Side chains at the interface of a minibinder and a Rieske protein

An isoleucine set in a loop between a cysteine and a histidine marked the site on the target, a Rieske domain-containing protein from Bacillales. The binder was a helical miniprotein of 88 residues. Every structure and every change in binding described here was computed, not measured.

Target sequence: MQEVVCQKDDLQPGEMMESTFGRHSIVVCRSSNGEYYAFMNRCIHQGAPLSKGKLCGAPEPTDNVGEYNFVKEGDILRCPWHGREFDITNKGCMLANEKLKLKDFKVMVEEDNVIVYK

Starting binder sequence: MSEREKYLDFLDVLAFYWRLVSTNKSDDKELYEERRRFLKRAFLKEVEKSGLSKEEVREYLLEELEEEKEEEGLEGKDPEGFLEELFQ

Computed backbone of the complex, before any changes:
Amino acid sequence: MQEVVCQKDDLQPGEMMESTFGRHSIVVCRSSNGEYYAFMNRCIHQGAPLSKGKLCGAPEPTDNVGEYNFVKEGDILRCPWHGREFDITNKGCMLANEKLKLKDFKVMVEEDNVIVYK
Amino acid sequence: MSEREKYLDFLDVLAFYWRLVSTNKSDDKELYEERRRFLKRAFLKEVEKSGLSKEEVREYLLEELEEEKEEEGLEGKDPEGFLEELFQ
């Protein structure tokens, strides 16, 4: 099964949107390097809609106390309710425990179409 | 998207997570069993909250799992056996 879920220009790098795939609500994400990813739009914790969260970076401490750099800016999906963080470029793996991940879908871009497969 | 479909999406995610934990066994057997038990209880509680029958949810998930059984990493999994254990 495959379905066009959006157009390329519906998202800029670092953006995400809610869409549908068959009878599922999904979140479509465009990473900082321009690649497209798709996941079930429900966080494991109470079913929070992931599309209402944010694409952000992961904090990396500096040599200065209380100061942080953010790495992977635009590539980390943060759940809106409990702040769980998932790396969209690594199959939606949770930052705190990489053995846990979002339910993902295969995505391809053909011409201007973003296509999700199952 | 209907409320029913939103509940079914969430139940699908919980079932997926329970399967993920069940297939990624820990050397710590107590932690492994605790995680599986917790997720199973959370799943069954959400089924009750949804107002959907267990039979309705089971049939929905069976359909989803049959579509997924050709995915890499799921070889040898029996969708009906998996659901039977989850609903037990």

That isoleucine, Ile44, gave the target a nonpolar surface together with Met40 and Leu100, while Arg23, Lys101 and Lys103 supplied positive charge. The binder lay against these residues mainly through its first helix. Each round mutated the best design so far and was compared with it.

In round 1, swapping methionine 1 to tyrosine and valine 13 to aspartate left a far weaker predicted binder. Met1, at the binder's tip, had rested on target His24 and Ser25, and Val13, in helix 1, on target Met40. The variant could not be placed reliably. Burying a charge against methionine may have been costly, but neither mutation was tested alone.

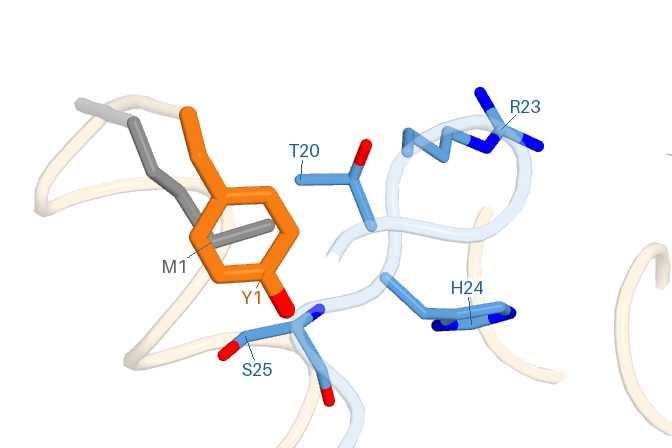
Methionine 1 to tyrosine, overlaid on the earlier pose, with the old side chain gray, the new one orange and target Arg23, His24 and Ser25 blue. Throughout, dashed lines are the polar contacts of just the one model drawn; the text goes by what most predictions agree on, which may be fewer bonds.

The round 2 variant, leucine 20 to phenylalanine with glutamate 63 to asparagine, was predicted to bind less avidly. Leu20 in helix 1 had touched target Leu100, and Glu63 in helix 3 had formed a salt bridge with target Arg23. The new pose was uncertain, leaving crowding and the missing charge as possible causes.

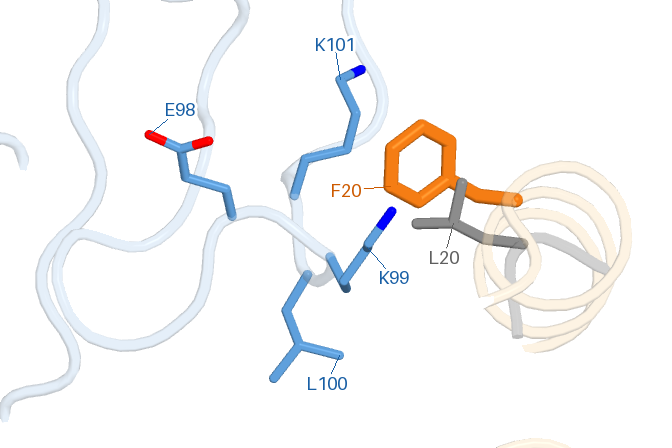
Leucine 20 to phenylalanine, near target Lys99, Leu100 and Lys101.

With methionine 1 to aspartate and leucine 14 to phenylalanine in round 3, modelled binding suffered badly. One mutation put a charge where Met1 had met target His24 and Ser25, and the other enlarged a helix 1 residue that had only grazed target Ile44. No dependable pose emerged to explain the loss.

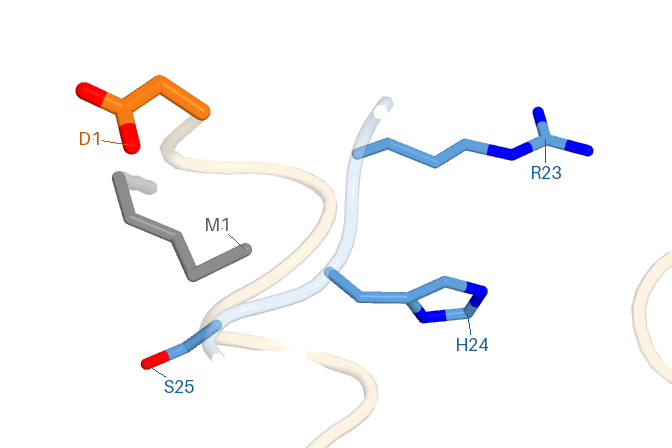
Methionine 1 to aspartate, overlaid on the earlier pose beside target His24 and Ser25.

When round 4 introduced aspartate 12 to valine, the computed verdict was severe impairment. Asp12 in helix 1 had lain against target Met40 and paired with target Lys103. Although the new arrangement was unresolved, valine cannot form a salt bridge, which suggested that the charge pair mattered.

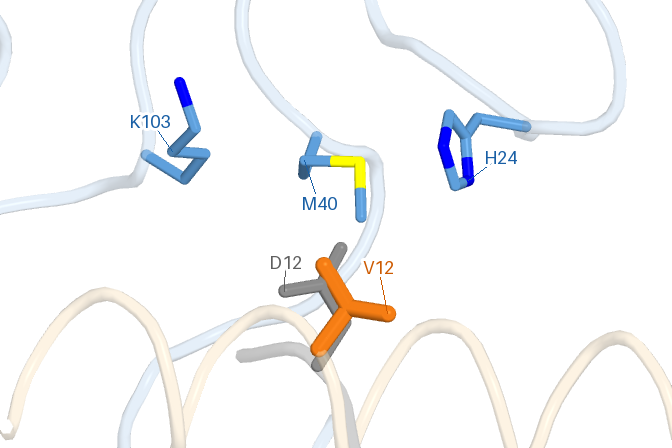
Aspartate 12 to valine, with target Met40 and Lys103.

Changing aspartate 9 to asparagine in round 5 left a much weaker binder in the model, with no trustworthy pose. From helix 1, Asp9 had touched target Met40 and hydrogen bonded to target His24 and the backbone of Ser25. Asparagine is nearly the same size, so those bonds probably depended on a charged carboxylate with both oxygens available as acceptors.

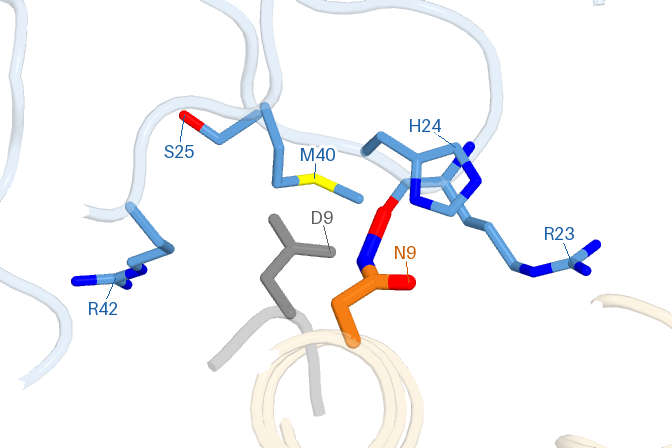
Aspartate 9 to asparagine, among target His24, Ser25 and Met40.

The round 6 variant, tyrosine 60 to leucine with glutamate 71 to aspartate, was expected to bind less avidly than the best design so far, still the starting one. Tyr60 in helix 3 had leaned on target Arg23, whereas Glu71, in a binder loop, had no lasting partner. Aromatic rings pack well against arginine, but with paired mutations and an unsettled pose, that explanation remained a guess.

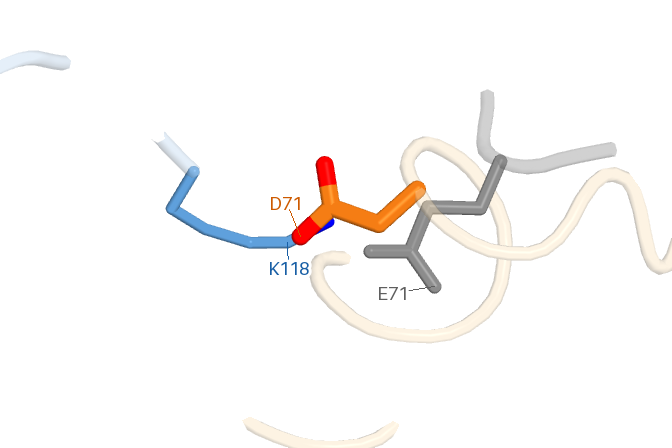
Glutamate 71 to aspartate, overlaid on the earlier pose near target Lys118.

With glutamate 5 to aspartate and leucine 31 to glutamate in round 7, predicted binding improved. Position 5 in helix 1 only brushed target Arg23 before and after, and position 31 in helix 2 made no persistent contact in either form. The contacts did not explain the gain. Both mutations were carried forward.

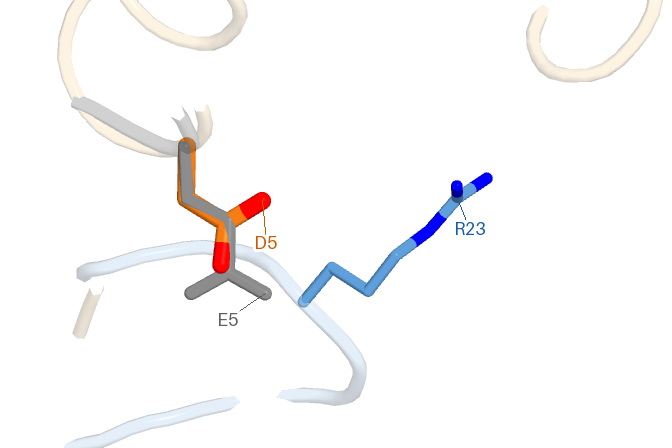
Glutamate 5 to aspartate, beside target Arg23.

When round 8 introduced phenylalanine 16 to glutamate and valine 21 to leucine, both in helix 1, the modelled verdict was heavy impairment. Phe16 had lain against target Lys101 and Lys103, while Val21 scarcely reached target Leu100. The variant's placement was unclear. An acid might seem suited to lysines, but their long carbon chains may have needed a nonpolar partner.

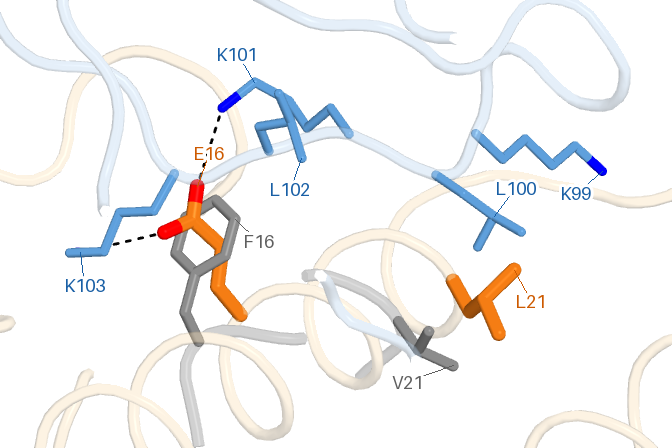
Phenylalanine 16 to glutamate and valine 21 to leucine, with target Leu100, Lys101 and Lys103.

In round 9, swapping lysine 6 to arginine and tyrosine 17 to asparagine, both in helix 1, gave a far stronger predicted binder. Arg6 settled against target Arg42, which Lys6 had hardly reached; arginines can stack despite their like charges. Asn17 kept the tyrosine's contact with target Leu100 and its hydrogen bond to the Lys101 backbone, but gave up packing against Ile44 and Lys101. Binder Phe10, Asp12 and Arg35 gained packing against target Arg42, Lys103 and Lys99, respectively. Both mutations were kept, though this round could not divide the credit.

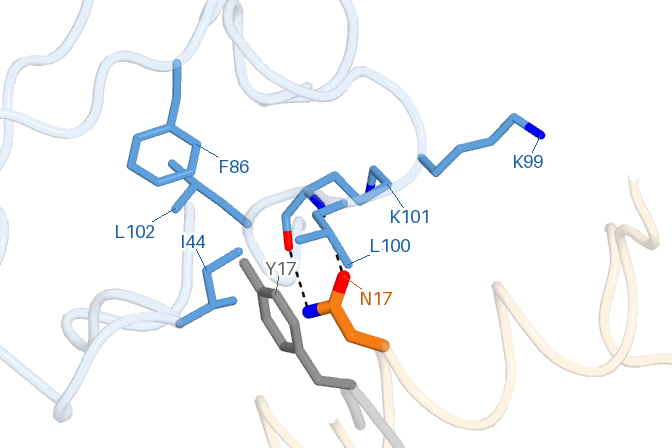
Tyrosine 17 to asparagine, with target Ile44, Leu100 and Lys101.

The aspartate 27 to phenylalanine variant of round 10 was predicted to bind less avidly. Asp27, in a binder loop, had lacked a regular partner. The new ring reached target Lys99 while binder Arg35 lost its contact there, so the added contact may merely have displaced another.

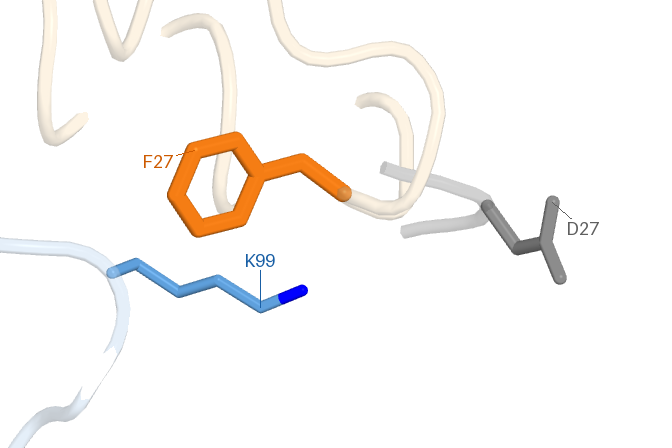
Aspartate 27 to phenylalanine near target Lys99, with the old binder overlaid on the new pose.

With phenylalanine 10 to leucine in round 11, computed binding suffered. From helix 1, the ring had spanned target Arg42, Ile44, Gln46 and Gly47, whereas leucine reached only Gln46 and Gly47. This target loop apparently rewarded breadth as well as nonpolar character.

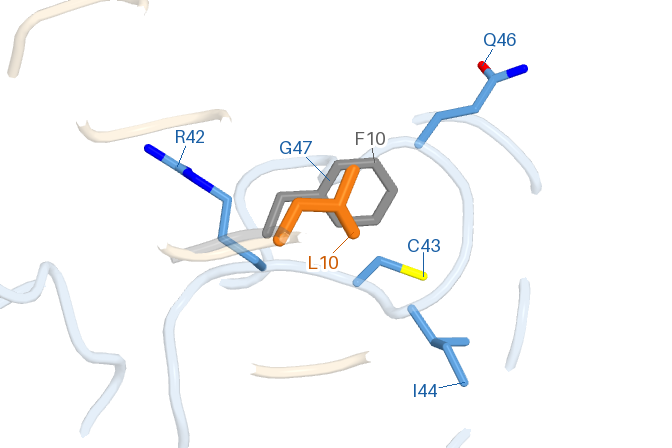
Phenylalanine 10 to leucine, with target Arg42, Ile44, Gln46 and Gly47.

When round 12 introduced arginine 35 to asparagine, the predicted verdict was improvement, and the mutation was retained. Arg35 in helix 2 had rested on target Lys99, another positive residue. Asn35 instead hydrogen bonded to target Asn97 and touched Leu100, while binder Phe38 and Leu39 gained contact with target Leu100 and Ile44, respectively. The short, neutral side chain plausibly let helix 2 sit closer.

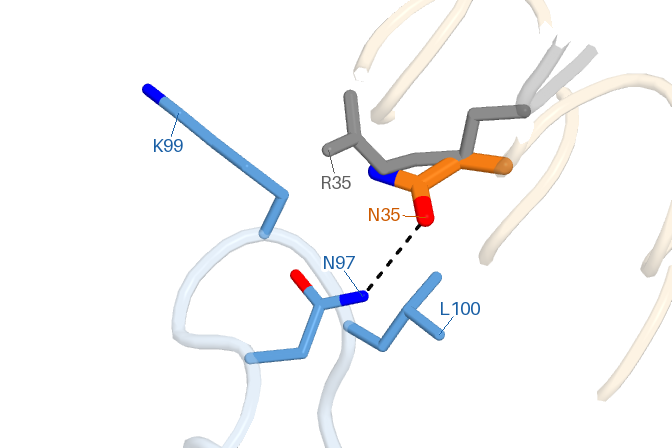
Arginine 35 to asparagine, with target Asn97, Lys99 and Leu100.

In round 13, changing asparagine 17 to aspartate and leucine 39 to lysine left a far weaker modelled binder. By then Asn17 touched target Ile44 besides bonding to the Lys101 backbone, and Leu39 in helix 2 covered target Ile44 and Leu100. Both replacements merely skimmed Leu100. Binder Phe10, Asn35 and Phe38 also lost their respective holds on target Ile44, Asn97 and Leu100. One or both charges probably disturbed this nonpolar patch.

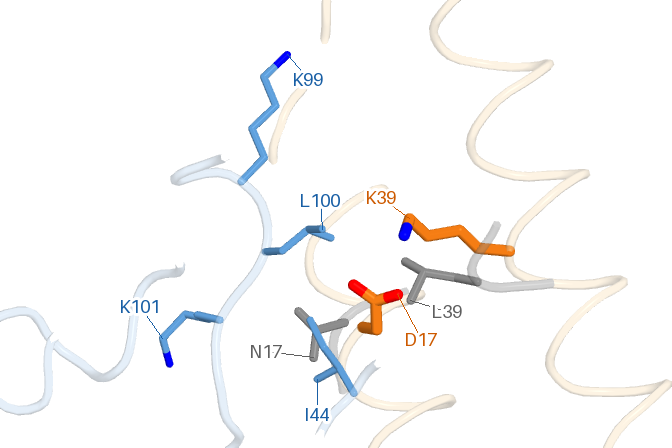
Asparagine 17 to aspartate and leucine 39 to lysine, with target Ile44, Leu100 and Lys101.

The leucine 39 to valine variant of round 14 was expected to bind about as well as the best design so far, and was not adopted. The shorter side chain lost target Ile44 and only grazed Leu100. New contacts may have compensated: binder Tyr60 packed against and hydrogen bonded to target Arg23, and binder Glu71 met target Lys118.

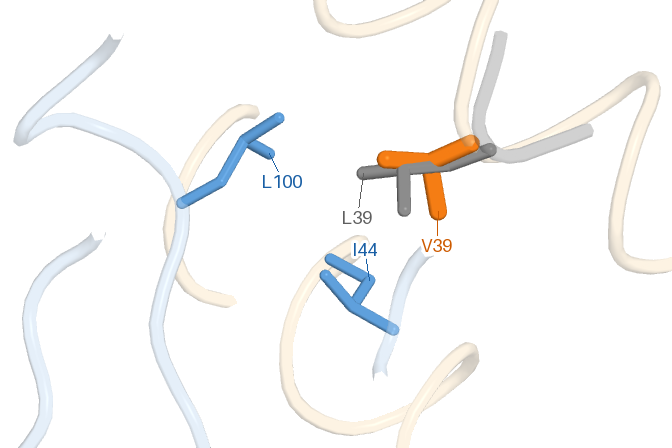
Leucine 39 to valine, with target Ile44 and Leu100.

With lysine 69 to arginine in round 15, predicted binding was essentially unaffected. Neither side chain held on to the target from this binder loop, and the charge was unchanged. Lysine stayed.

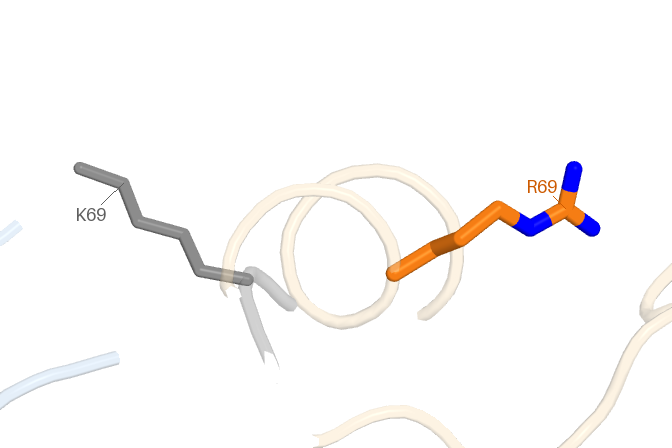
Lysine 69 to arginine, with the old binder overlaid on the new pose and no target residue near enough to draw.

When round 16 introduced asparagine 17 to phenylalanine, the computed verdict was severe impairment. The ring lay against target Ile44, Leu100 and Lys101, but the backbone hydrogen bond disappeared. Binder Tyr60 gained contact with target Arg23, yet binder Asn35 lost its bond to target Asn97, and binder Asp12 and Phe38 lost packing against target Lys103 and Leu100. Tyrosine had made the backbone bond and still belonged to a poorer design, so bulk was probably part of the problem.

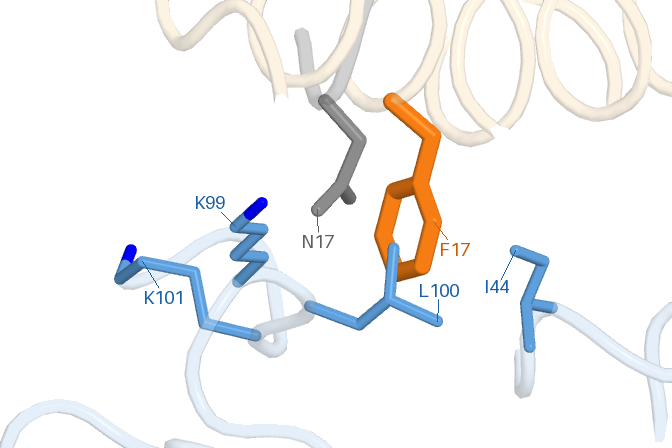
Asparagine 17 to phenylalanine, with target Ile44, Leu100 and Lys101.

Swapping phenylalanine 16 to methionine in round 17 left a roughly equally good predicted binder. Methionine covered target Lys101 and Lys103 as the ring had, suggesting that nonpolar surface mattered more here than aromaticity. Phenylalanine stayed.

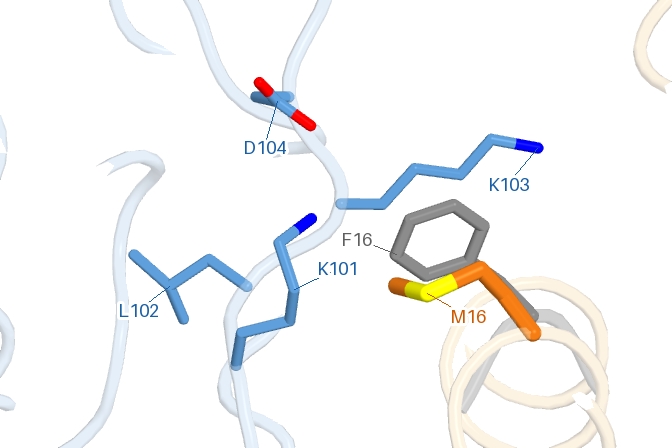
Phenylalanine 16 to methionine, with target Lys101 and Lys103.

The best design overall came from round 12 and was predicted to bind far better than the start, with a confidently modelled interface. It carried glutamate 5 to aspartate, lysine 6 to arginine, tyrosine 17 to asparagine, leucine 31 to glutamate and arginine 35 to asparagine.

Final binder sequence: MSERDRYLDFLDVLAFNWRLVSTNKSDDKEEYEENRRFLKRAFLKEVEKSGLSKEEVREYLLEELEEEKEEEGLEGKDPEGFLEELFQ

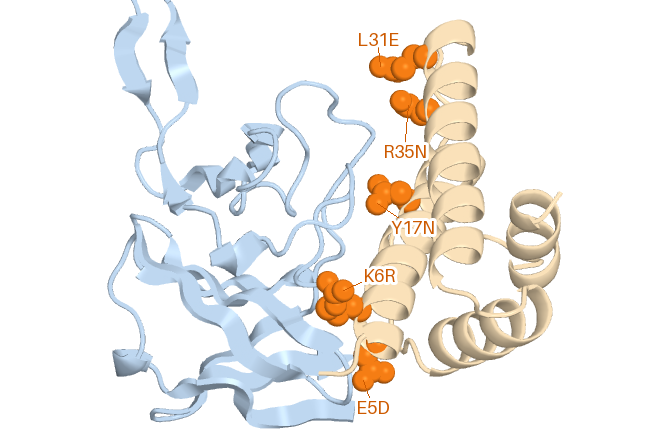
The whole final complex, with the target pale blue, the binder pale orange and side chains that differ from the start as orange spheres.

The predictions favored an interface carried by binder helix 1, with aspartate at position 9 for target His24 and Ser25, and aspartate at 12 for target Lys103. They preferred a broad ring at 10 for the target's Ile44 loop and accepted phenylalanine or methionine at 16 for its lysines. At 17 they favored a small, neutral asparagine bonded to the target's Lys101 backbone. Binder Arg6 and Val13 also belonged to the best design, though those positions changed only alongside others.

In helix 2, the predictions favored asparagine at 35 for target Asn97, with binder Phe38 against target Leu100 and either leucine or valine at 39. Binder Glu64, Glu67 and Glu68 paired with target lysines but were never varied. The changes to avoid, by these predictions, were removing the acid at 9 or 12, shrinking the ring at 10, placing a ring at 17 or 27 and, on the less certain evidence of paired mutations, putting charge at 13, 16, 17 or 39.